# Side-chain recognition between a minibinder and a Streptomyces ligase domain protein

The target was an ATP-dependent DNA ligase family profile domain-containing protein from Streptomyces: MSHETPRSLEKDGFRAQLARYADGRVQLRSRKGTDMTPSFPGIRDAALGHLPDDTTFLDGELVVWEAGRLAFERLQQRLARRGASATAGAQTWPAHLVTGVRAGS

The starting design was a 75-residue minibinder: MKEFIRELLELVLKRAKESGEPVKLIMEGVSEEQKEAFREVFEEFKEEYKEEIREIRLEADPGTGVAVFIVEAKR

Predicted complex (target, then binder):
Amino acid sequence: MSHETPRSLEKDGFRAQLARYADGRVQLRSRKGTDMTPSFPGIRDAALGHLPDDTTFLDGELVVWEAGRLAFERLQQRLARRGASATAGAQTWPAHLVTGVRAGS
Amino acid sequence: MKEFIRELLELVLKRAKESGEPVKLIMEGVSEEQKEAFREVFEEFKEEYKEEIREIRLEADPGTGVAVFIVEAKR
Repeated sequence: MSHETPRSLEKDGFRAQLARYADGRVQLRSRKGTDMTPSFPGIRDAALGHLPDDTTFLDGELVVWEAGRLAFERLQQRLARRGASATAGAQTWPAHLVTGVRAGS
Repeated sequence: MKEFIRELLELVLKRAKESGEPVKLIMEGVSEEQKEAFREVFEEFKEEYKEEIREIRLEADPGTGVAVFIVEAKR
């Protein structure tokens, strides 16, 4: 039923790249290039508010924290949501981006 | 609420130690009422792990409702 104590960003997170472009666009992409931005409006808003408005790329993992663990199943549910459903998902299961993937360094 | 932030920051610090690079934690869905808790966690975490942290910053934007922690580990 429940997974054993998941504590690995690499194992229990979803690899993502957050891009801020000089023209003000923000994109969150999967490793395969899929645009996940519609599913994570809160991450988009964070990028608009906190990152420089020049071309910037941050590699990392998306995670959801629930009940004392990294809950990959909730993260999968977030990925399936768009529009108003994505906004509701952001409030119920907030997602967080942790930068600094090992494969890119 | 402060416990989950602390545990996330512990994972972030672990990554910062392993990578040798600064690590950002970009959090979604921060409410106005939660911002004080974030500052409290920031100060507590900074003091508790001061021997392991070269630098830690907290950036919060009242207009966006987000928190960004930036953690750099000591060597």

The site centred on the target strand running from A95 to T99, which paired with the binder's first strand. On one side, the binder's first helix lay against target L9, W65, H96 and V98. On the other, its third strand met target A46 and H50. All structures and binding outcomes described here came from models, and none was measured. Each candidate was made from the working design, the best so far, and compared with it.

1. E18Y in the first helix and V68S in the third strand together left the predicted interface about as good as before, and neither was retained. Position 18 had no persistent target contact as either residue. S68 kept the valine's packing against target H50 and added a hydrogen bond to it, without a net gain for the pair.

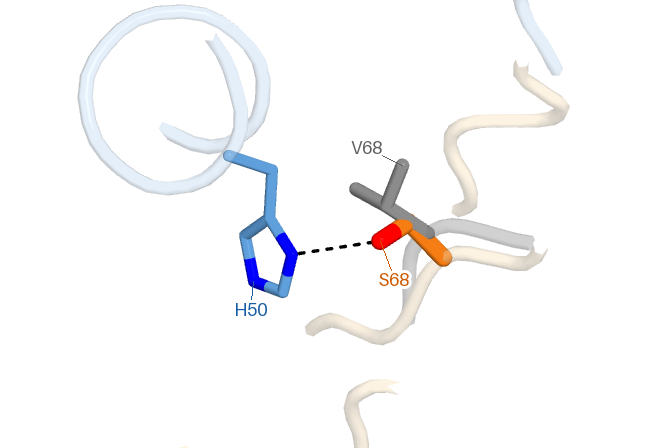
V68S beside target H50, with the old side chain in gray, the new one in orange and target residues in blue. Each close-up shows one of several predicted models, with close polar atoms joined by dashes; the description keeps to bonds found in a majority of the models.

2. With K24V and E28I, both in the first strand, the candidate scored far below the working design. Binder K24 had paired with target T99, which valine only grazed. Binder E28 had formed a salt bridge with target R78 and hydrogen bonds to the G42 and A95 backbone. In a different pose, I28 instead lay against target I43, L51 and L97. The pairing had apparently slipped, though neither edit could be blamed alone.

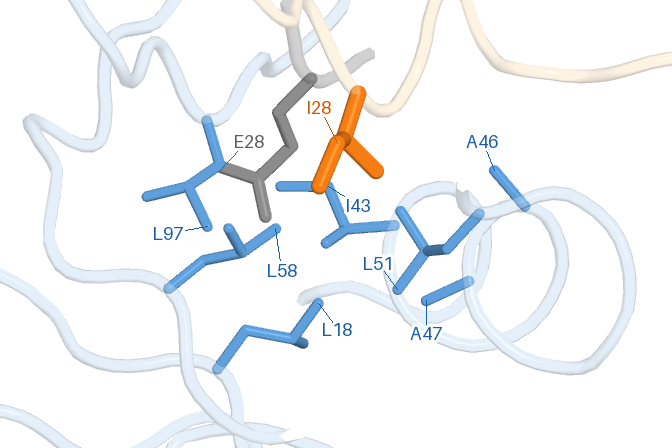
E28I near target I43, L51 and L97, with the old binder laid onto the new pose.

3. The predicted effect of V23H, in the first strand, was negative. Histidine packed on target T99 and G100, where valine had made little contact. However, binder R15 lost its contacts with target L9, E10 and the V98 backbone, suggesting that the larger ring disturbed the arginine.

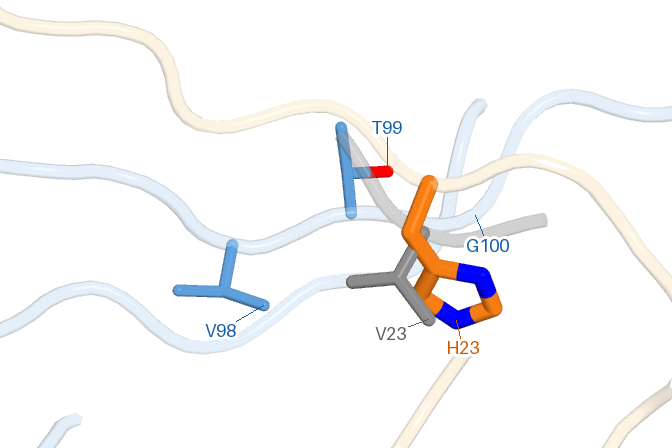
V23H beside target V98, T99 and G100.

4. M27F, also in the first strand, made the modelled interface deteriorate sharply. Both side chains packed on target H96, but binder E7 and L8 now lost target W65, and binder V12 lost V98. The rigid ring may have been too bulky to let the helix settle against the target.

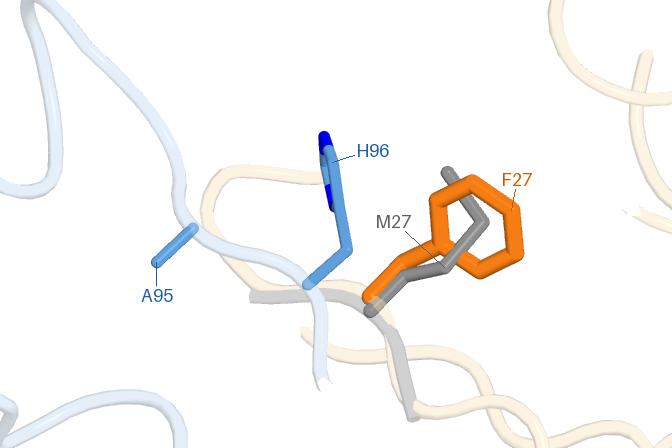
M27F beside target A95 and H96.

5. Carrying L11Y in the first helix, the candidate scored below the working design. Leucine had only brushed the target, whereas tyrosine packed on its V98. Binder R15, one turn along, lost target L9, E10 and the V98 backbone, so tyrosine may have crowded its neighbour.

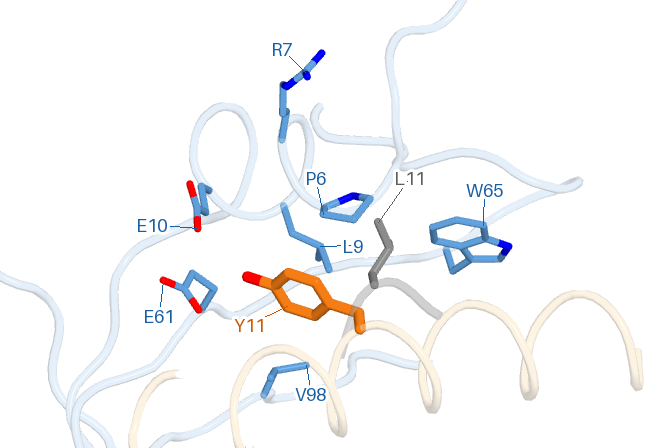
L11Y among target L9, E10, E61 and V98.

6. E7D, in the first helix, had a positive predicted effect and entered the working design. Aspartate kept the packing on target W65 and added a salt bridge to target R7, against which binder L11 now also packed. The shorter side chain probably placed its charge better for this arginine.

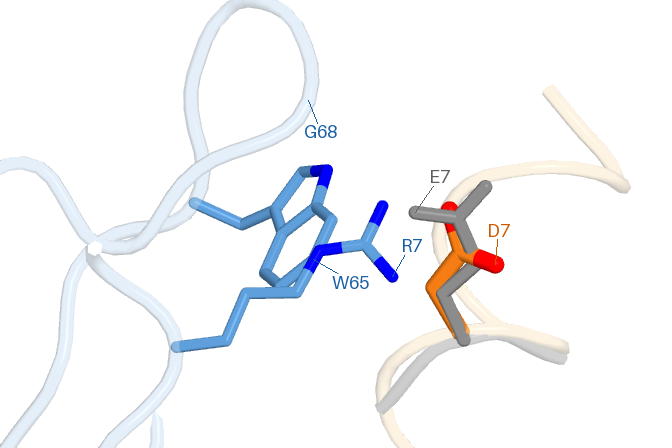
E7D beside target R7 and W65.

7. When R15M in the first helix was combined with K24Y in the first strand, the modelled interface deteriorated. Y24 kept the backbone pairing with target T99 and gained packing on L51 and P52. M15 packed on target V98 but could not replace the arginine's salt bridges to target E10 and E61, and binder D7 and L8 lost W65. The missing charge was a plausible cause, although the edits were not separated.

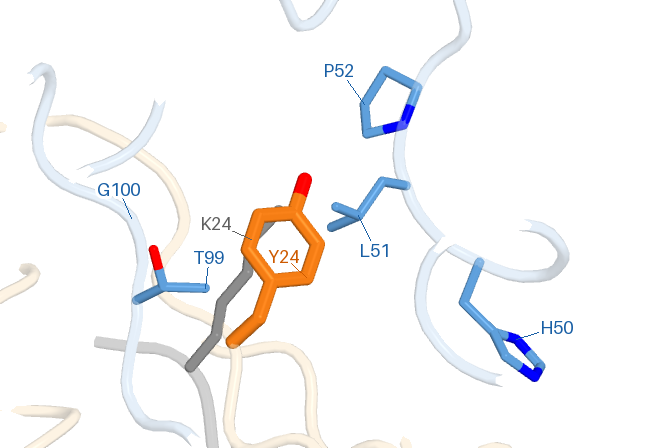
K24Y near target L51, P52 and T99.

8. L11Y, now on the design containing D7, had a strongly negative predicted effect. Tyrosine exchanged leucine's contacts with target R7 and L70 for packing on L9, E10, E61 and V98, with hydrogen bonds to E61 and the E10 backbone. Binder R15 again lost target L9 and the V98 backbone, and binder D7 lost its salt bridge. The ring appeared to compete for the arginine's partners.

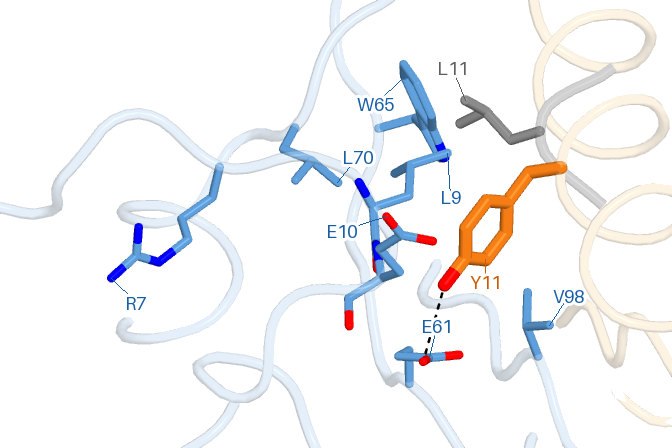
L11Y among target R7, L9, E10, E61 and V98.

9. The candidate with L8A in the first helix and I70F in the third strand scored far below the working design. Alanine still touched target W65 but no longer reached H96, and binder D7 lost its salt bridge. Position 70 made no lasting target contact before or after. Either reduced hydrophobic packing or a phenylalanine straining the binder's own fold could have been responsible.

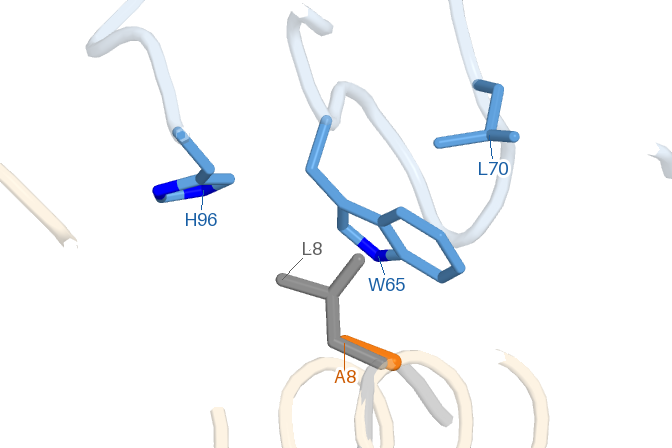
L8A near target W65, L70 and H96.

10. For E28G, in the first strand, the predicted effect was negative. Glutamate had hydrogen-bonded to the backbone of target G42, I43 and A95, formed a salt bridge with R78, and packed on A90 and P94. Glycine made only glancing contact. Lacking a side chain, it presumably left this polar pocket unsatisfied.

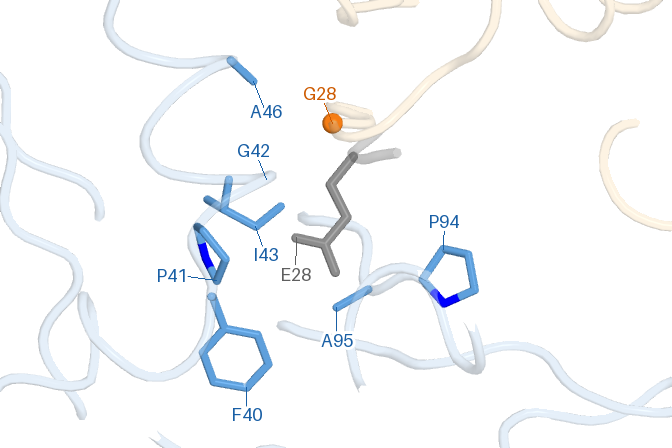
E28G near target G42, I43, P94 and A95.

11. With E28Q at the same position, the modelled interface deteriorated greatly. Of the glutamate's contacts, only packing on target G42 survived, and the pose shifted. Glutamine is similar in size but neutral, and replaces an accepting oxygen with a donor group, so the pocket seemed to require the carboxylate itself. The contacts did not explain why it fared worse than glycine.

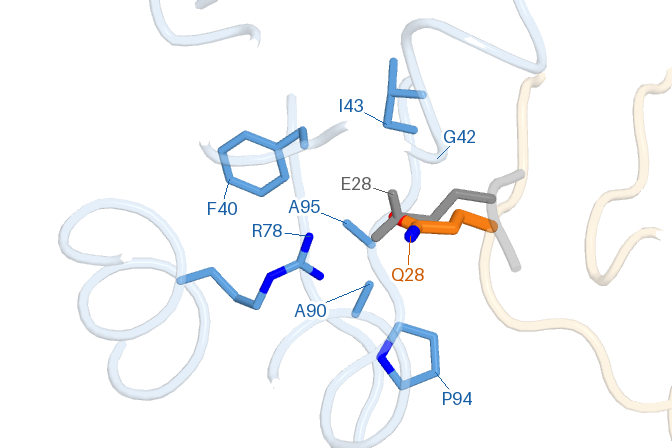
E28Q near target G42, I43, R78 and A95.

12. R15L, in the first helix, placed the candidate far below the working design. Leucine scarcely reached target V98, and the salt bridges to target E10 and E61 and the hydrogen bond to the V98 backbone disappeared. Binder D7 and L8 also lost W65. This acidic patch appeared to need a long, positively charged hydrogen-bond donor.

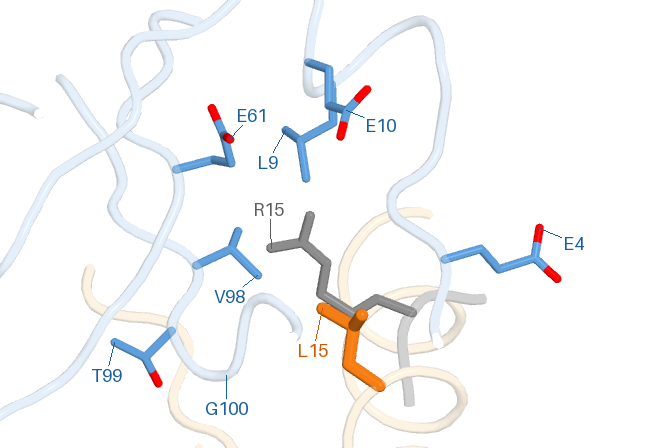
R15L near target E10, E61 and V98.

13. After M27S, in the first strand, the modelled interface improved, and the edit was carried forward. Serine hydrogen-bonded to target H96, on which methionine had only packed. The helix contacts rearranged: binder F4 gained target L70 and H96, and binder L8 gained V98, while D7 and L8 left W65 and the D7 salt bridge was lost. Taken with the phenylalanine result, this suggested that a small polar residue left the helix room to seat.

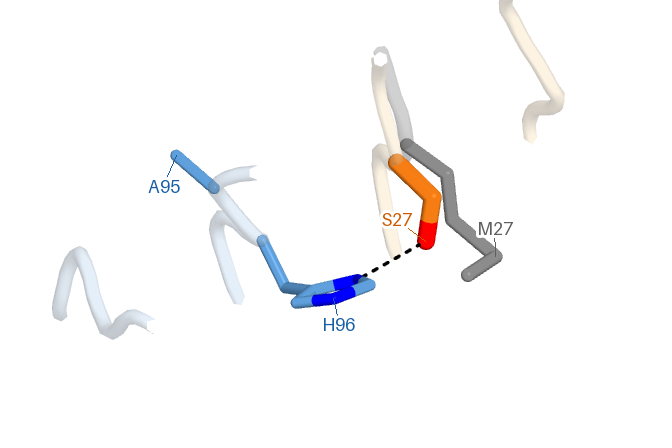
M27S beside target A95 and H96.

14. E10I and R15H, both in the first helix, together had a negative predicted effect. Binder position 10 went from grazing target H3 to no regular contact. H15 hardly touched target V98, giving up the salt bridge to E61 and the hydrogen bonds to the V98 and T99 backbone. A short, mostly neutral histidine was the likelier cause, though it was not tested alone.

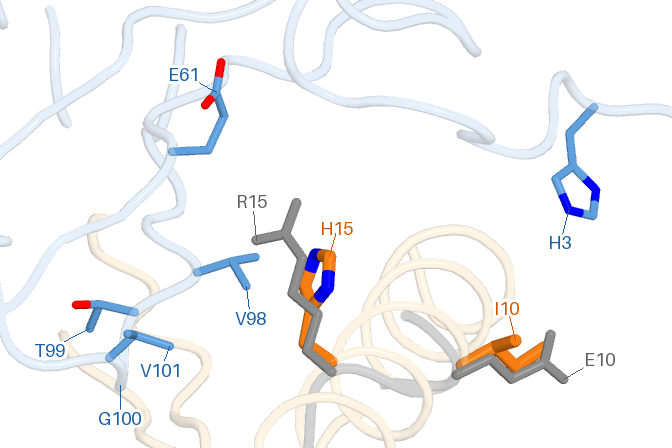
R15H and E10I with target H3, E61, V98 and T99.

15. Combining D7M in the first helix with K24Y in the first strand gave a candidate that scored above the working design, and both edits were adopted. Position 7 traded packing on target M1 for faint contact with W65. Y24 preserved the backbone hydrogen bonds to target T99 and extended the lysine's packing on L51 to P52, L58 and T99, while binder I26 gained target I43. An aromatic ring suits such a hydrophobic patch, and here, unlike in candidate 7, R15 was intact. Still, the gain could be assigned only to the pair.

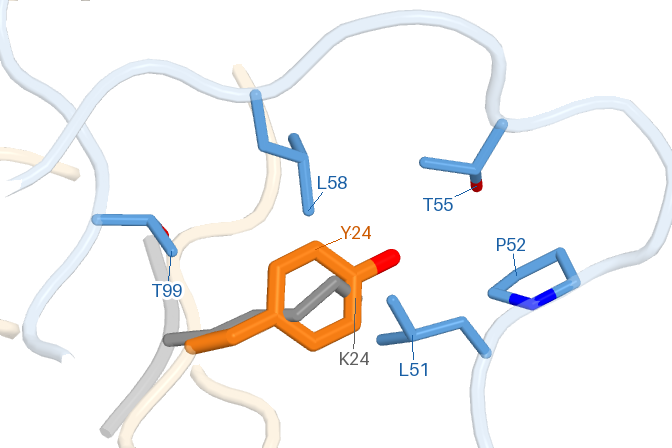
K24Y among target L51, P52, L58 and T99.

16. I26V, in the first strand, had an essentially neutral predicted effect and was not kept. Valine lost packing on target L51 and L97 but retained I43 and the backbone pairing with L97. Both residues are beta-branched and favour strands, which may explain the tolerance.

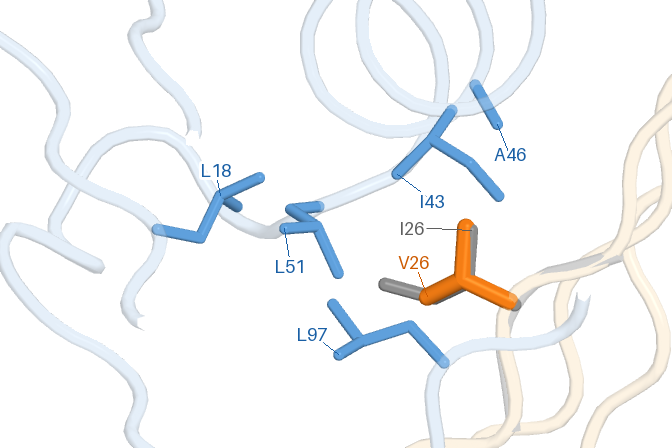
I26V near target I43, L51 and L97.

17. The candidate with I5Q, in the first helix, scored level with the working design, which stayed in place. Both residues merely skimmed target H96, so the position probably contributed little. Elsewhere, binder E59 gained a hydrogen bond to target H50, and binder F4 lost L70.

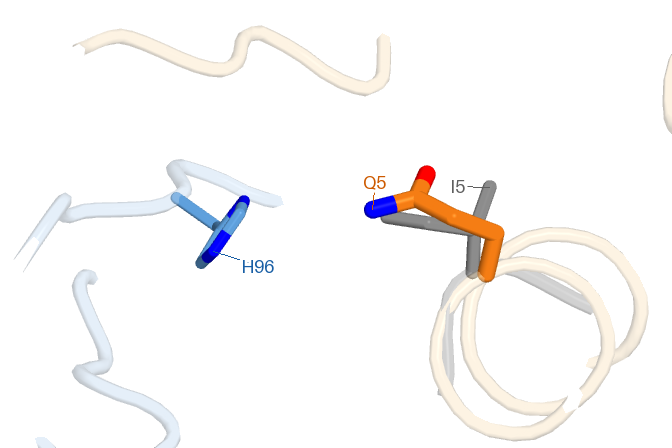
I5Q beside target H96.

18. M7T, in the first helix, left the modelled interface about equally good and was not adopted. Threonine packed on target T5 and P6, whereas methionine had only grazed W65. In this background, the position seemed to have no special need for methionine.

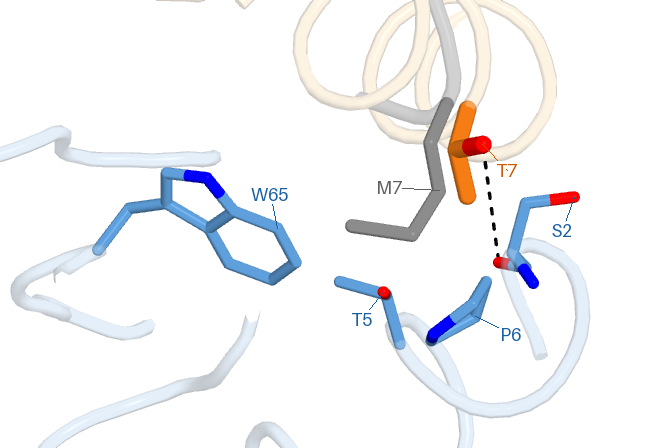
M7T near target T5, P6 and W65.

19. For E28F, in the first strand, the predicted effect was strongly negative. Phenylalanine kept the backbone pairing with target A95 and packed on I43 and A95, but lost the R78 salt bridge and the hydrogen bonds to G42 and I43. Hydrophobic packing apparently could not substitute for the carboxylate.

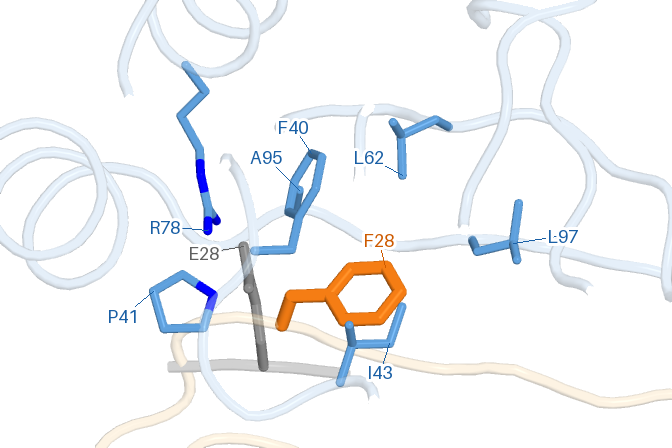
E28F near target I43, R78 and A95.

The best design overall was candidate 15, which differed from the start by E7M, K24Y and M27S. It scored far above the starting design, and its interface was predicted with confidence. Its sequence was: MKEFIRMLLELVLKRAKESGEPVYLISEGVSEEQKEAFREVFEEFKEEYKEEIREIRLEADPGTGVAVFIVEAKR

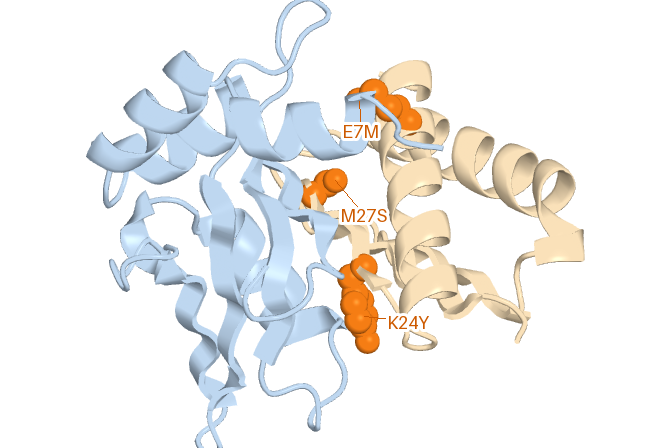
The final complex, with the target in pale blue, the binder in pale orange and side chains that differ from the start as orange spheres.

The predictions favoured a binder strand paired through positions 24, 26 and 28 with target T99, L97 and A95, supported by two charged anchors. Binder E28 supplied a carboxylate for target R78 and the G42 and I43 backbone. Binder R15 supplied a long cation for target E61 and the V98 and T99 backbone. Every candidate that replaced either anchor scored lower.

Around these, the models favoured a small hydrogen-bonding residue at binder position 27, facing target H96, and accepted isoleucine or valine at 26. Tyrosine at 24 fitted the target's L51, P52 and L58 patch, although its benefit was never isolated. Hydrophobic F4, L8 and L11 seated the binder's helix, while positions 5 and 7 tolerated some variation. The predictions argued against rings at binder positions 11, 23 and 27, where added bulk came with lost contacts nearby, and, less certainly, against shrinking L8.